# A nanobody at the surface of an MGMT family protein

The target is an MGMT family protein from the PVC group: MLSGTVSHKPTAFQARVYAAVRLIPRGRVTTYKLVAQYLGCRSWRAVGQALKHNPYAFTRLAAVRRQGLVPVPCHRVIATDGTLGGFEGRRGGAALKRKRALLAAEGVRFQQGRLVDPAGLYSFTV

The starting nanobody, numbered sequentially like the target: QVQLVETGGGLVQPGGSLRLSCTASGFTVNDAYPTWYRQAPGKQRELVAVIYAGTDSTNYTDSVRGRFTISRDNTKNMVYLQMNSLKPEDTAVYYCNVYPPTSWGQGTQVTVSS

Folding the sequences together gives this model.
């Protein structure tokens, strides 16, 4: 791995996770468990790790678009219990404030740390 | 397939109480977000109460907080809504649902009137 720069292609698994997450519409959220279920994967922790390393995040939207790449809305993936979970490899602080802000801009509300309206959950149905 | 049947509605005077029940089949209640919604004439369906999946944590819309209580019985696969201190503005068809929203049941009518 080159020091000072990260230049890598996603693994096959990471690519599948990113493709699934791109399906989540603006204004909706899903859970790590549902992404794993959609992929036929038993490990939603592995889904979380793939999203932790997401180089196409909305926090870098302008750079992603300048490169002709499709952004991956990892901020739309939350924990099963309705809490935000992690973001950018962190489970608190400024990172979670950014995740909440991205979701708020899309009309997704959290109260006392949990998703307000379960109708916003996206299930990857046909 | 998940099937939802709401019962327990009726006509009640202001200040009265009702207990709604929801029978859900095709899933385990503990693995889902049990919810109650309501729809008054001419209005959009709105969230009333939720239990978060895998927890005992709940939330309520502000207009019912302190008056309504959502609960569940995992052994009977039942979800309940205890409604106290009912007001005319609580008049609506009440629906239960689960995570993520499936086909709606027929609902149960609650009418609060003298």
């Amino acid at each position: 791995m080159l020091s000072g720069t990260v230049s890598h292609k996603p693994t096959a698994f990471q690519a599948r996770v990113y493709a699934a997450v791109r399906l989540i519409p603006r204004g909706r959220v899903t859970t790590y468990k549902l992404v794993a279920q959609y992929l036929g994967c038993r490990s939603w922790r592995a889904v979380g790790q793939a999203l932790k390393h997401n180089p196409y995040a909305f926090t870098r939207l302008a750079a992603v678009r300048r490169q002709g790449l499709v952004p991956v809305p990892c901020h739309r993936v939350i924990a099963t219990d309705g809490t935000l979970g992690g973001f950018e490899g962190r489970r608190g602080g400024a990172a979670l404030k950014r995740k909440r802000a991205l979701l708020a801009a899309e009309g997704v509300r959290f109260q006392q740390g949990r998703l307000v309206d379960p109708a916003g959950l996206y299930s990857f149905t046909v | 397939q998940v099937q939802l049947v709401e019962t327990g509605g009726g006509l009640v005077q202001p200040g009265g109480s009702l207990r709604l029940s929801c029978t859900a089949s095709g899933f385990t209640v503990n693995d889902a977000y049990p919810t109650w919604y309501r729809q008054a004439p001419g209005k959009q369906r709105e969230l009333v109460a939720v239990i978060y999946a895998g927890t005992d944590s709940t939330n309520y819309t502000d207009s019912v907080r302190g008056r309504f209580t959502i609960s569940r019985d995992n052994t009977k696969n039942m979800v309940y809504l205890q409604m106290n201190s009912l007001k005319p503005e609580d008049t609506a068809v009440y629906y239960c649902n689960v995570y993520p929203p499936t086909s709606w049941g027929q609902g149960t009518q609650v009418t609060v009137s003298s």

All structures and binding outcomes here are computed predictions, not measurements.

## CDR2 and its neighbouring loops

The first mutant is Y52→Q. In the starting nanobody, our initial working design, this CDR2 tyrosine lies against target R114 and L115 and hydrogen-bonds to the L115 backbone. The mutation probably leaves the binder holding the target far less tightly, with no reliable bound arrangement. Glutamine can form hydrogen bonds but may be unable to replace the ring's broad surface.

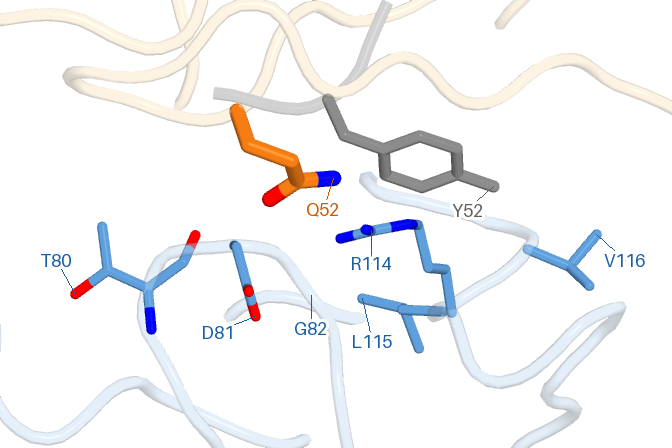
Y52→Q near target R114 and L115, with the old side chain gray, the new one orange and target residues blue. In every panel, a dashed line is a polar contact in that particular model; the text goes by what most predictions agree on, which may be fewer bonds.

A53→G/Y99→N changes an alanine that grazes target T80 and D81 and a CDR3 tyrosine resting on target L34 and L121. It yields a binder predicted to grip far less firmly than the working design. No dependable complex emerges; a looser loop or lost hydrophobic contact could be responsible.

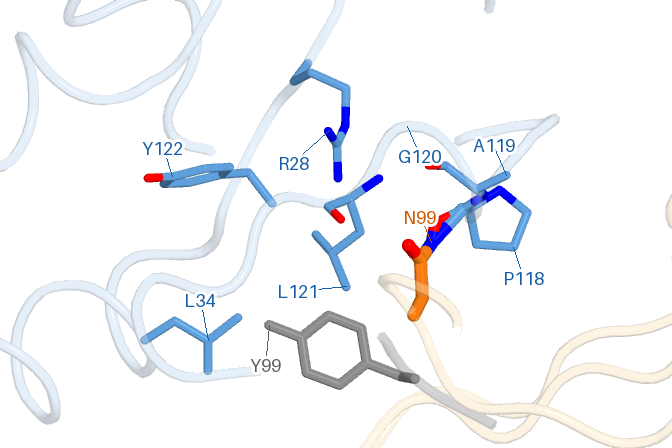
Y99→N with target L34, P118 and L121.

T28→N/D31→V replaces CDR1 residues that have no lasting contact with the target. The predicted result is a gain in binding, and this mutant becomes the working design. N28 hydrogen-bonds to target Q37, and V31 meets target K33 and L34, while binder Y33 stops packing against target T80. Both new residues plausibly help, the valine by offering a nonpolar surface to the leucine and the lysine's hydrocarbon stem.

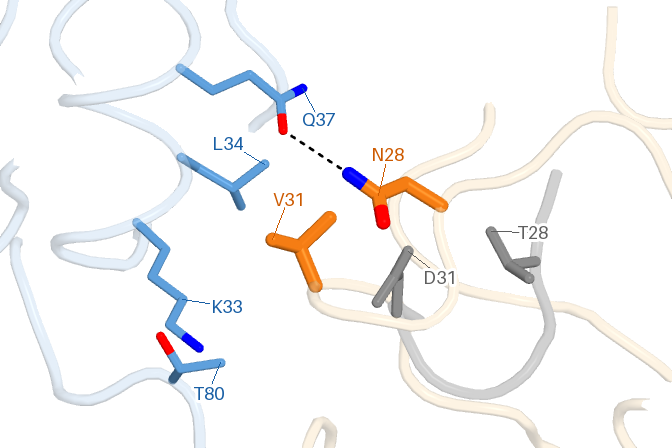
T28→N/D31→V near target K33, L34 and Q37, with the old binder laid onto the new pose.

Y99→L/P100→I alters CDR3, where Y99 now rests on target P118 and A119, and P100 on target L34, L121 and S123. Binding is probably far weaker, and the complex becomes uncertain. Both replacements are hydrophobic, so shape or proline's backbone constraint may matter more than greasiness.

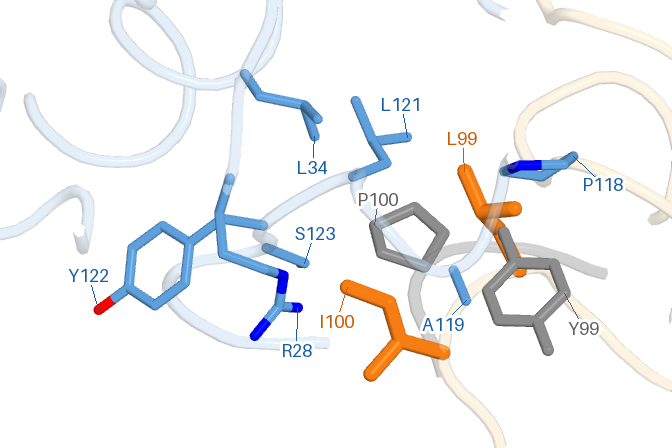
Y99→L/P100→I with target L34, P118, A119, L121 and S123.

Y33→R/Y52→N replaces a pair of tyrosines. Y33 hydrogen-bonds to the backbone of target T80 and G82 and touches P118 and L121; Y52 lies against target D81 and R114 and bonds to the L115 backbone. The mutant is expected to grip far less firmly, with no credible placement. Losing either ring could explain this.

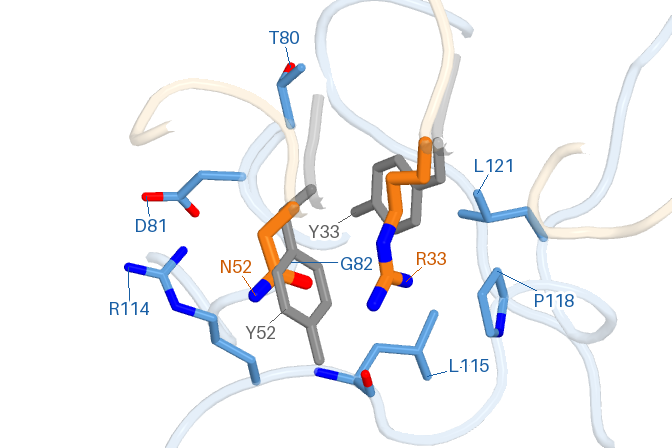
Y33→R/Y52→N laid onto the earlier pose, near target T80, G82, R114 and L115.

## Between target R114 and S123

In S57→R/Y99→A/P101→S, the original serine hydrogen-bonds to target R114, the tyrosine covers target P118 and A119, and the proline makes no regular contact. The prediction is a gain in binding, and all three mutations enter the working design.

R57 lies against target R114 despite their like charges, A99 still touches target P118, and S101 stays uninvolved. Binder Y37 gains a hydrogen bond to the target's A119 backbone, and binder P100 reaches target Y122. A smaller residue at 99 may let the surfaces settle together, but no single mutation can be credited.

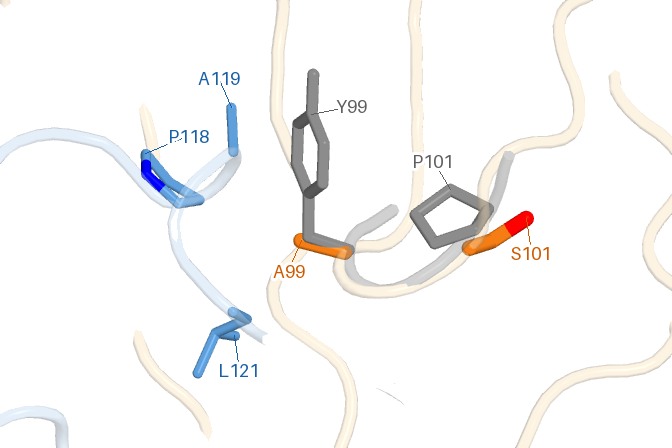
Y99→A/P101→S beside target P118, A119 and L121.

## The tyrosines and their surroundings

Y33→N changes only the tyrosine that bonds to the target backbone at T80 and G82 and touches P118 and L121. It probably leaves the binder attached far less tightly, and no trustworthy complex is found. Asparagine is likely too short to span these polar and hydrophobic partners.

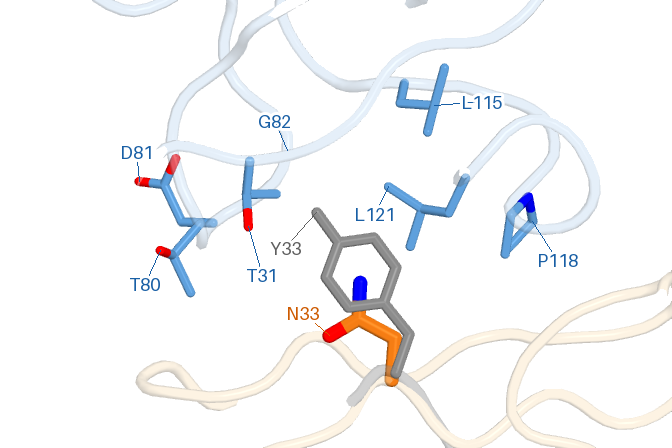
Y33→N laid onto the earlier pose, with target T80, G82, P118 and L121.

Y52→Q returns in the current background, where the tyrosine contacts target D81, R114 and the L115 backbone. The predicted grip is far weaker than the working design's, again without a settled position. The changes elsewhere apparently do not relieve the need for this residue.

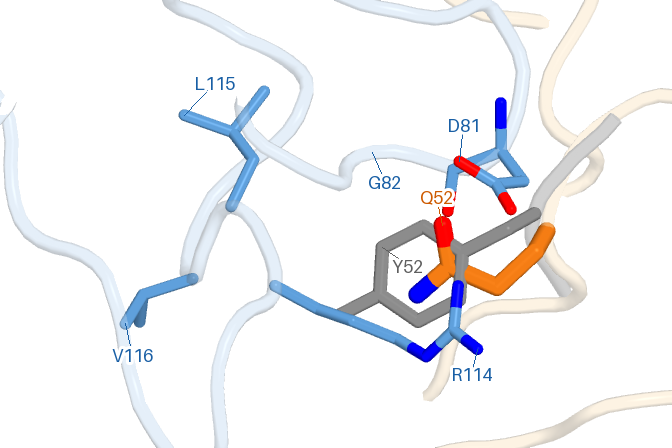
Y52→Q among target D81, R114 and L115.

N28→R/T55→S/P100→I alters the hydrogen-bond partner of target Q37, a threonine against target D81, and the proline on target L34 and L121 through S123. The computed result is a large loss of binding, with no reliable complex. P100→I is shared with an earlier weakened mutant, which casts suspicion on it without isolating it.

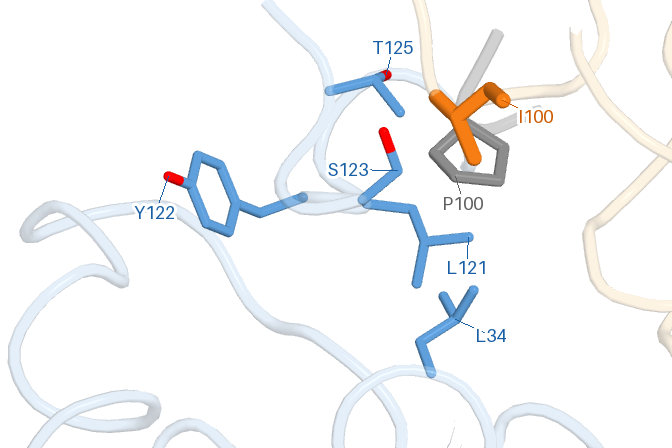
P100→I beside target L34, L121, Y122 and S123.

Y52→F/A99→S removes the hydroxyl from the ring beside target D81, R114 and L115, and adds one to the alanine on target P118. Binding is probably far weaker, and the binder's placement is unresolved. Either the tyrosine's hydrogen bond to L115 matters, or the proline suits a polar neighbour poorly, or both.

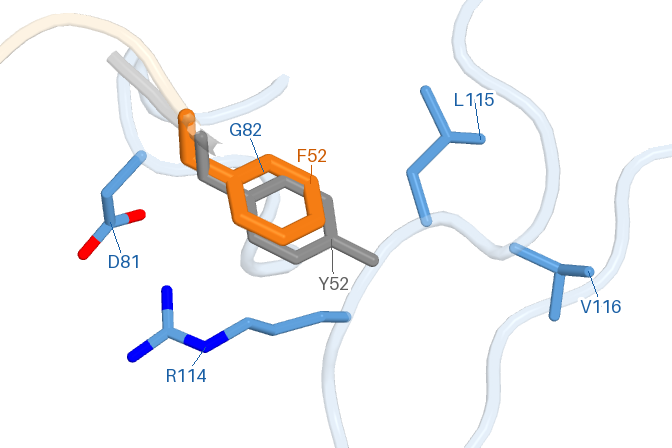
Y52→F near target D81, R114 and L115.

## Around target P118

V50→F enlarges a CDR2 residue that rests on target P118. It yields a binder predicted to grip more firmly, which becomes the working design. The ring covers both V116 and P118 of the target. This wider hydrophobic contact seems to outweigh what is lost: binder Y33's packing on P118 and binder Y37's hydrogen bonds to target D117 and A119.

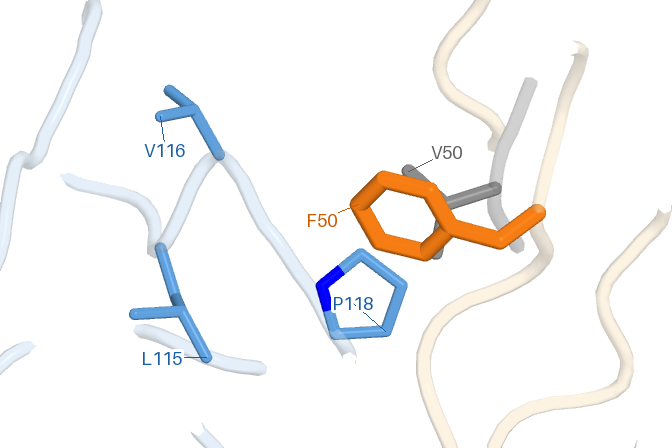
V50→F with target L115, V116 and P118.

Y33→E/F50→A/P100→L replaces that new ring, the tyrosine linking target T80, G82 and L121, and the proline on target L34 and L121 through S123. The prediction is a large loss of binding, without a convincing complex. So much contact surface changes that the cause cannot be assigned.

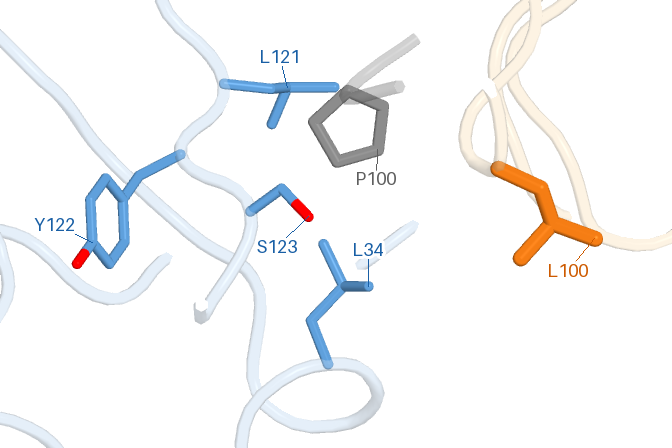
P100→L laid onto the earlier pose, near target L34, L121, Y122 and S123.

F50→L/A53→S changes the ring on target V116 and P118 and the alanine skimming target T80 and D81. It probably leaves the binder holding far less tightly. L50 keeps P118 but loses V116, while S53 remains as marginal as alanine. This points toward the ring's reach, although the serine may contribute.

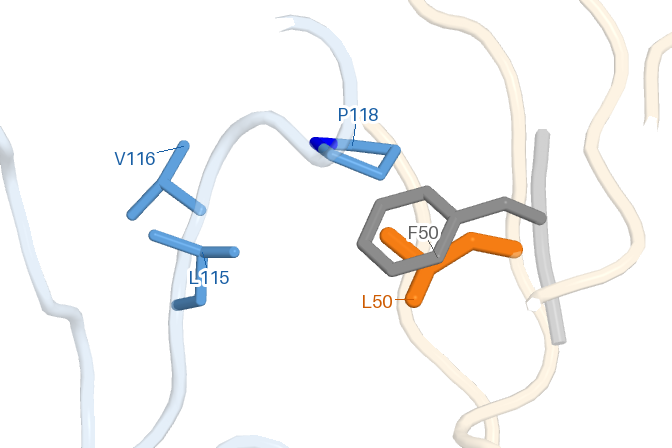
F50→L beside target L115, V116 and P118.

T35→V/T55→S alters threonines that only brush target P118 and D81, respectively. The mutant is expected to grip about as firmly as the working design and is not kept. V35 settles against P118, and S55 has no regular partner. These positions seem tolerant of conservative changes, unless small effects cancel.

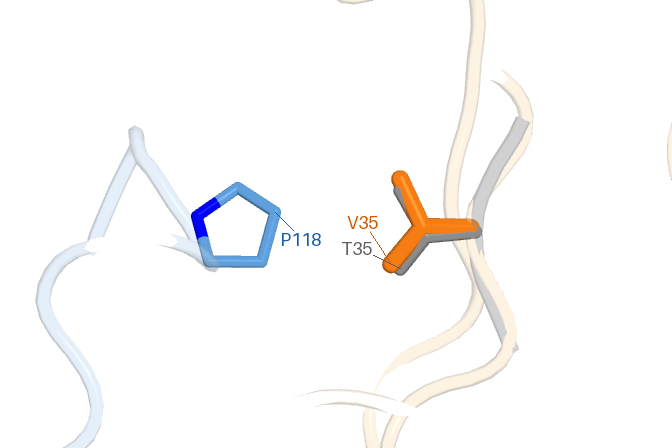
T35→V next to target P118.

## Along the target's T80 loop

Y33→L/G54→L replaces the tyrosine bonded to the backbone of target T80 and G82 and a glycine just touching T80. The modelled result is a large loss of binding, with no dependable arrangement. Leucine's side chain cannot make those hydrogen bonds, and bulk at 54 may also distort the loop.

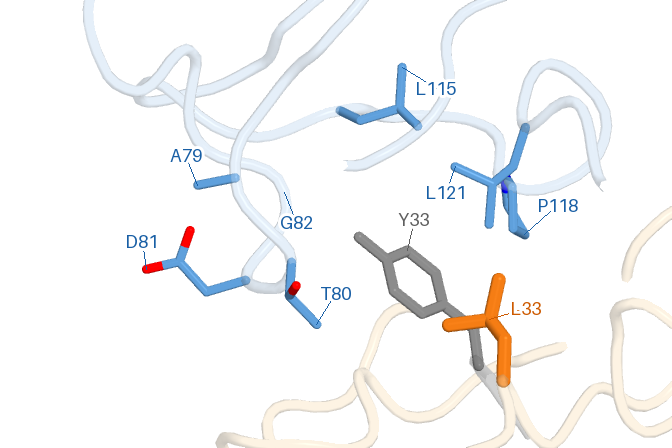
Y33→L with target T80, G82 and L121.

V31→L/Y33→H/T55→A changes the valine on target K33 and L34, the same tyrosine, and the threonine brushing target D81. Binding is probably far weaker, and the complex is again uncertain. Histidine is aromatic and polar but may fall short of the backbone that tyrosine reaches; the other mutations could contribute.

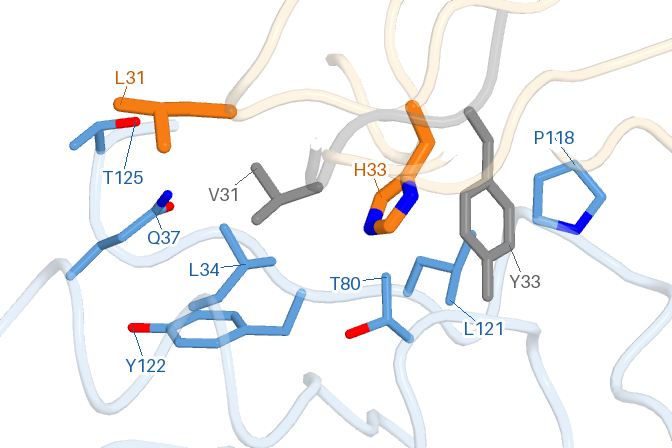
V31→L/Y33→H near target L34, Q37, T80 and L121.

Y33→L/F50→M/Y52→F alters the aromatic residues that together contact target T80 through G82, R114 through V116, P118 and L121. The predicted grip is far weaker, with no credible placement. All the replacements are hydrophobic, but removing both tyrosine hydroxyls likely sacrifices the bonds to the target backbone.

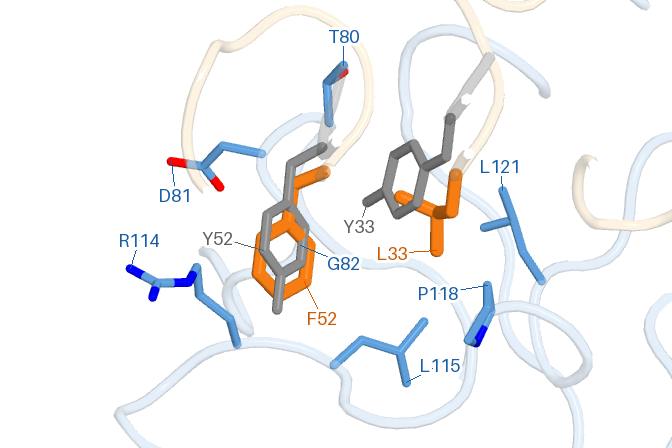
Y33→L/Y52→F with target T80, G82, R114 and L115.

## CDR3 and the target's C-terminus

P100→D puts a charge in place of the proline on target L34, L121, Y122 and S123. The prediction is a loss of binding relative to the working design.

The aspartate forms a salt bridge with target R28 and hydrogen bonds to target S123 and T125, and binder F27 gains contacts with target L34, S123 and T125. However, position 100 leaves target L34, and binder N28 loses its bond to target Q37. The new polar contacts may not repay these losses and the cost of stripping water from a carboxylate.

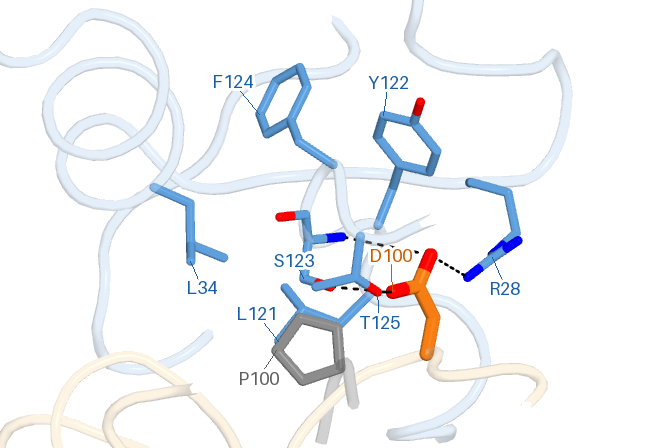
P100→D among target R28, L34, S123 and T125.

T102→R lengthens a CDR3 residue with no persistent target contact. It probably leaves the binder holding about as tightly, and it is not adopted. The arginine reaches target V126, but touching the very end of the chain appears to add little.

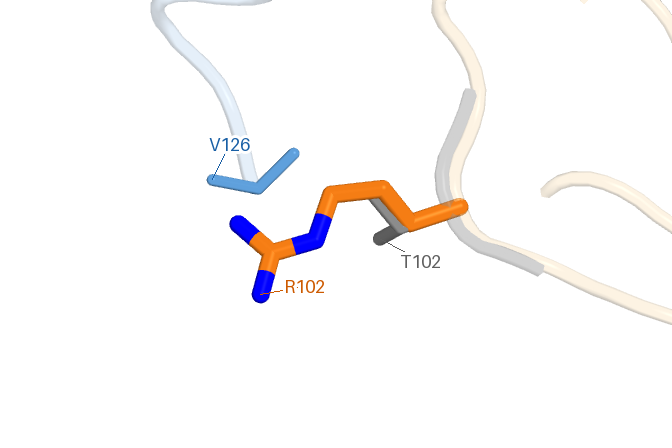
T102→R near target V126.

## What the target asks of a binder

The best design carries T28→N/D31→V/V50→F/S57→R/Y99→A/P101→S. It has a confidently modelled interface and is predicted to bind far better than the starting nanobody.

Its sequence is: QVQLVETGGGLVQPGGSLRLSCTASGFNVNVAYPTWYRQAPGKQRELVAFIYAGTDRTNYTDSVRGRFTISRDNTKNMVYLQMNSLKPEDTAVYYCNVAPSTSWGQGTQVTVSS

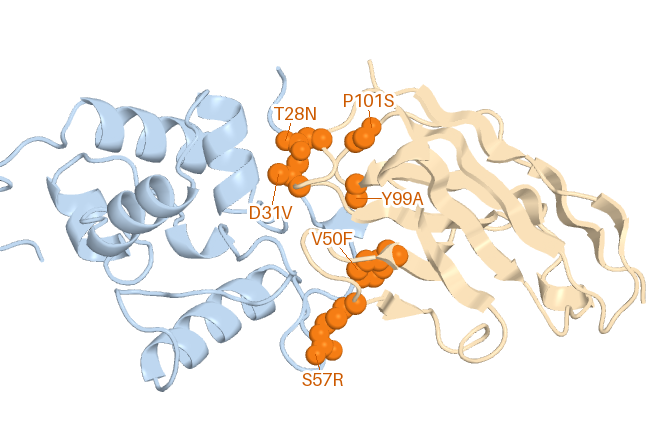
The final complex, with the target pale blue, the binder pale orange and side chains that differ from the start as orange spheres.

The predictions favor tyrosine at binder positions 33 and 52, each combining ring packing with hydrogen bonding to the target backbone, at T80 and G82 or at L115. They favor phenylalanine at 50, covering target V116 and P118, and proline at 100, against target L34 and L121 through S123. Binder L47 and A99 complete the nonpolar surface around target P118.

At the edge, the favored pair is N28, bonding to target Q37, and V31, against target K33 and L34. R57 is accommodated beside target R114, but it arrives with A99 and S101, so its own value is unknown.

The predictions argue against replacing either tyrosine, shrinking F50 or introducing aspartate at 100, although many of these replacements are seen only in combination. Extra contacts at 35 and 102 bring no evident predicted benefit. Overall, the favored binder covers the target's hydrophobic patches while keeping its hydrogen bonds to the backbone.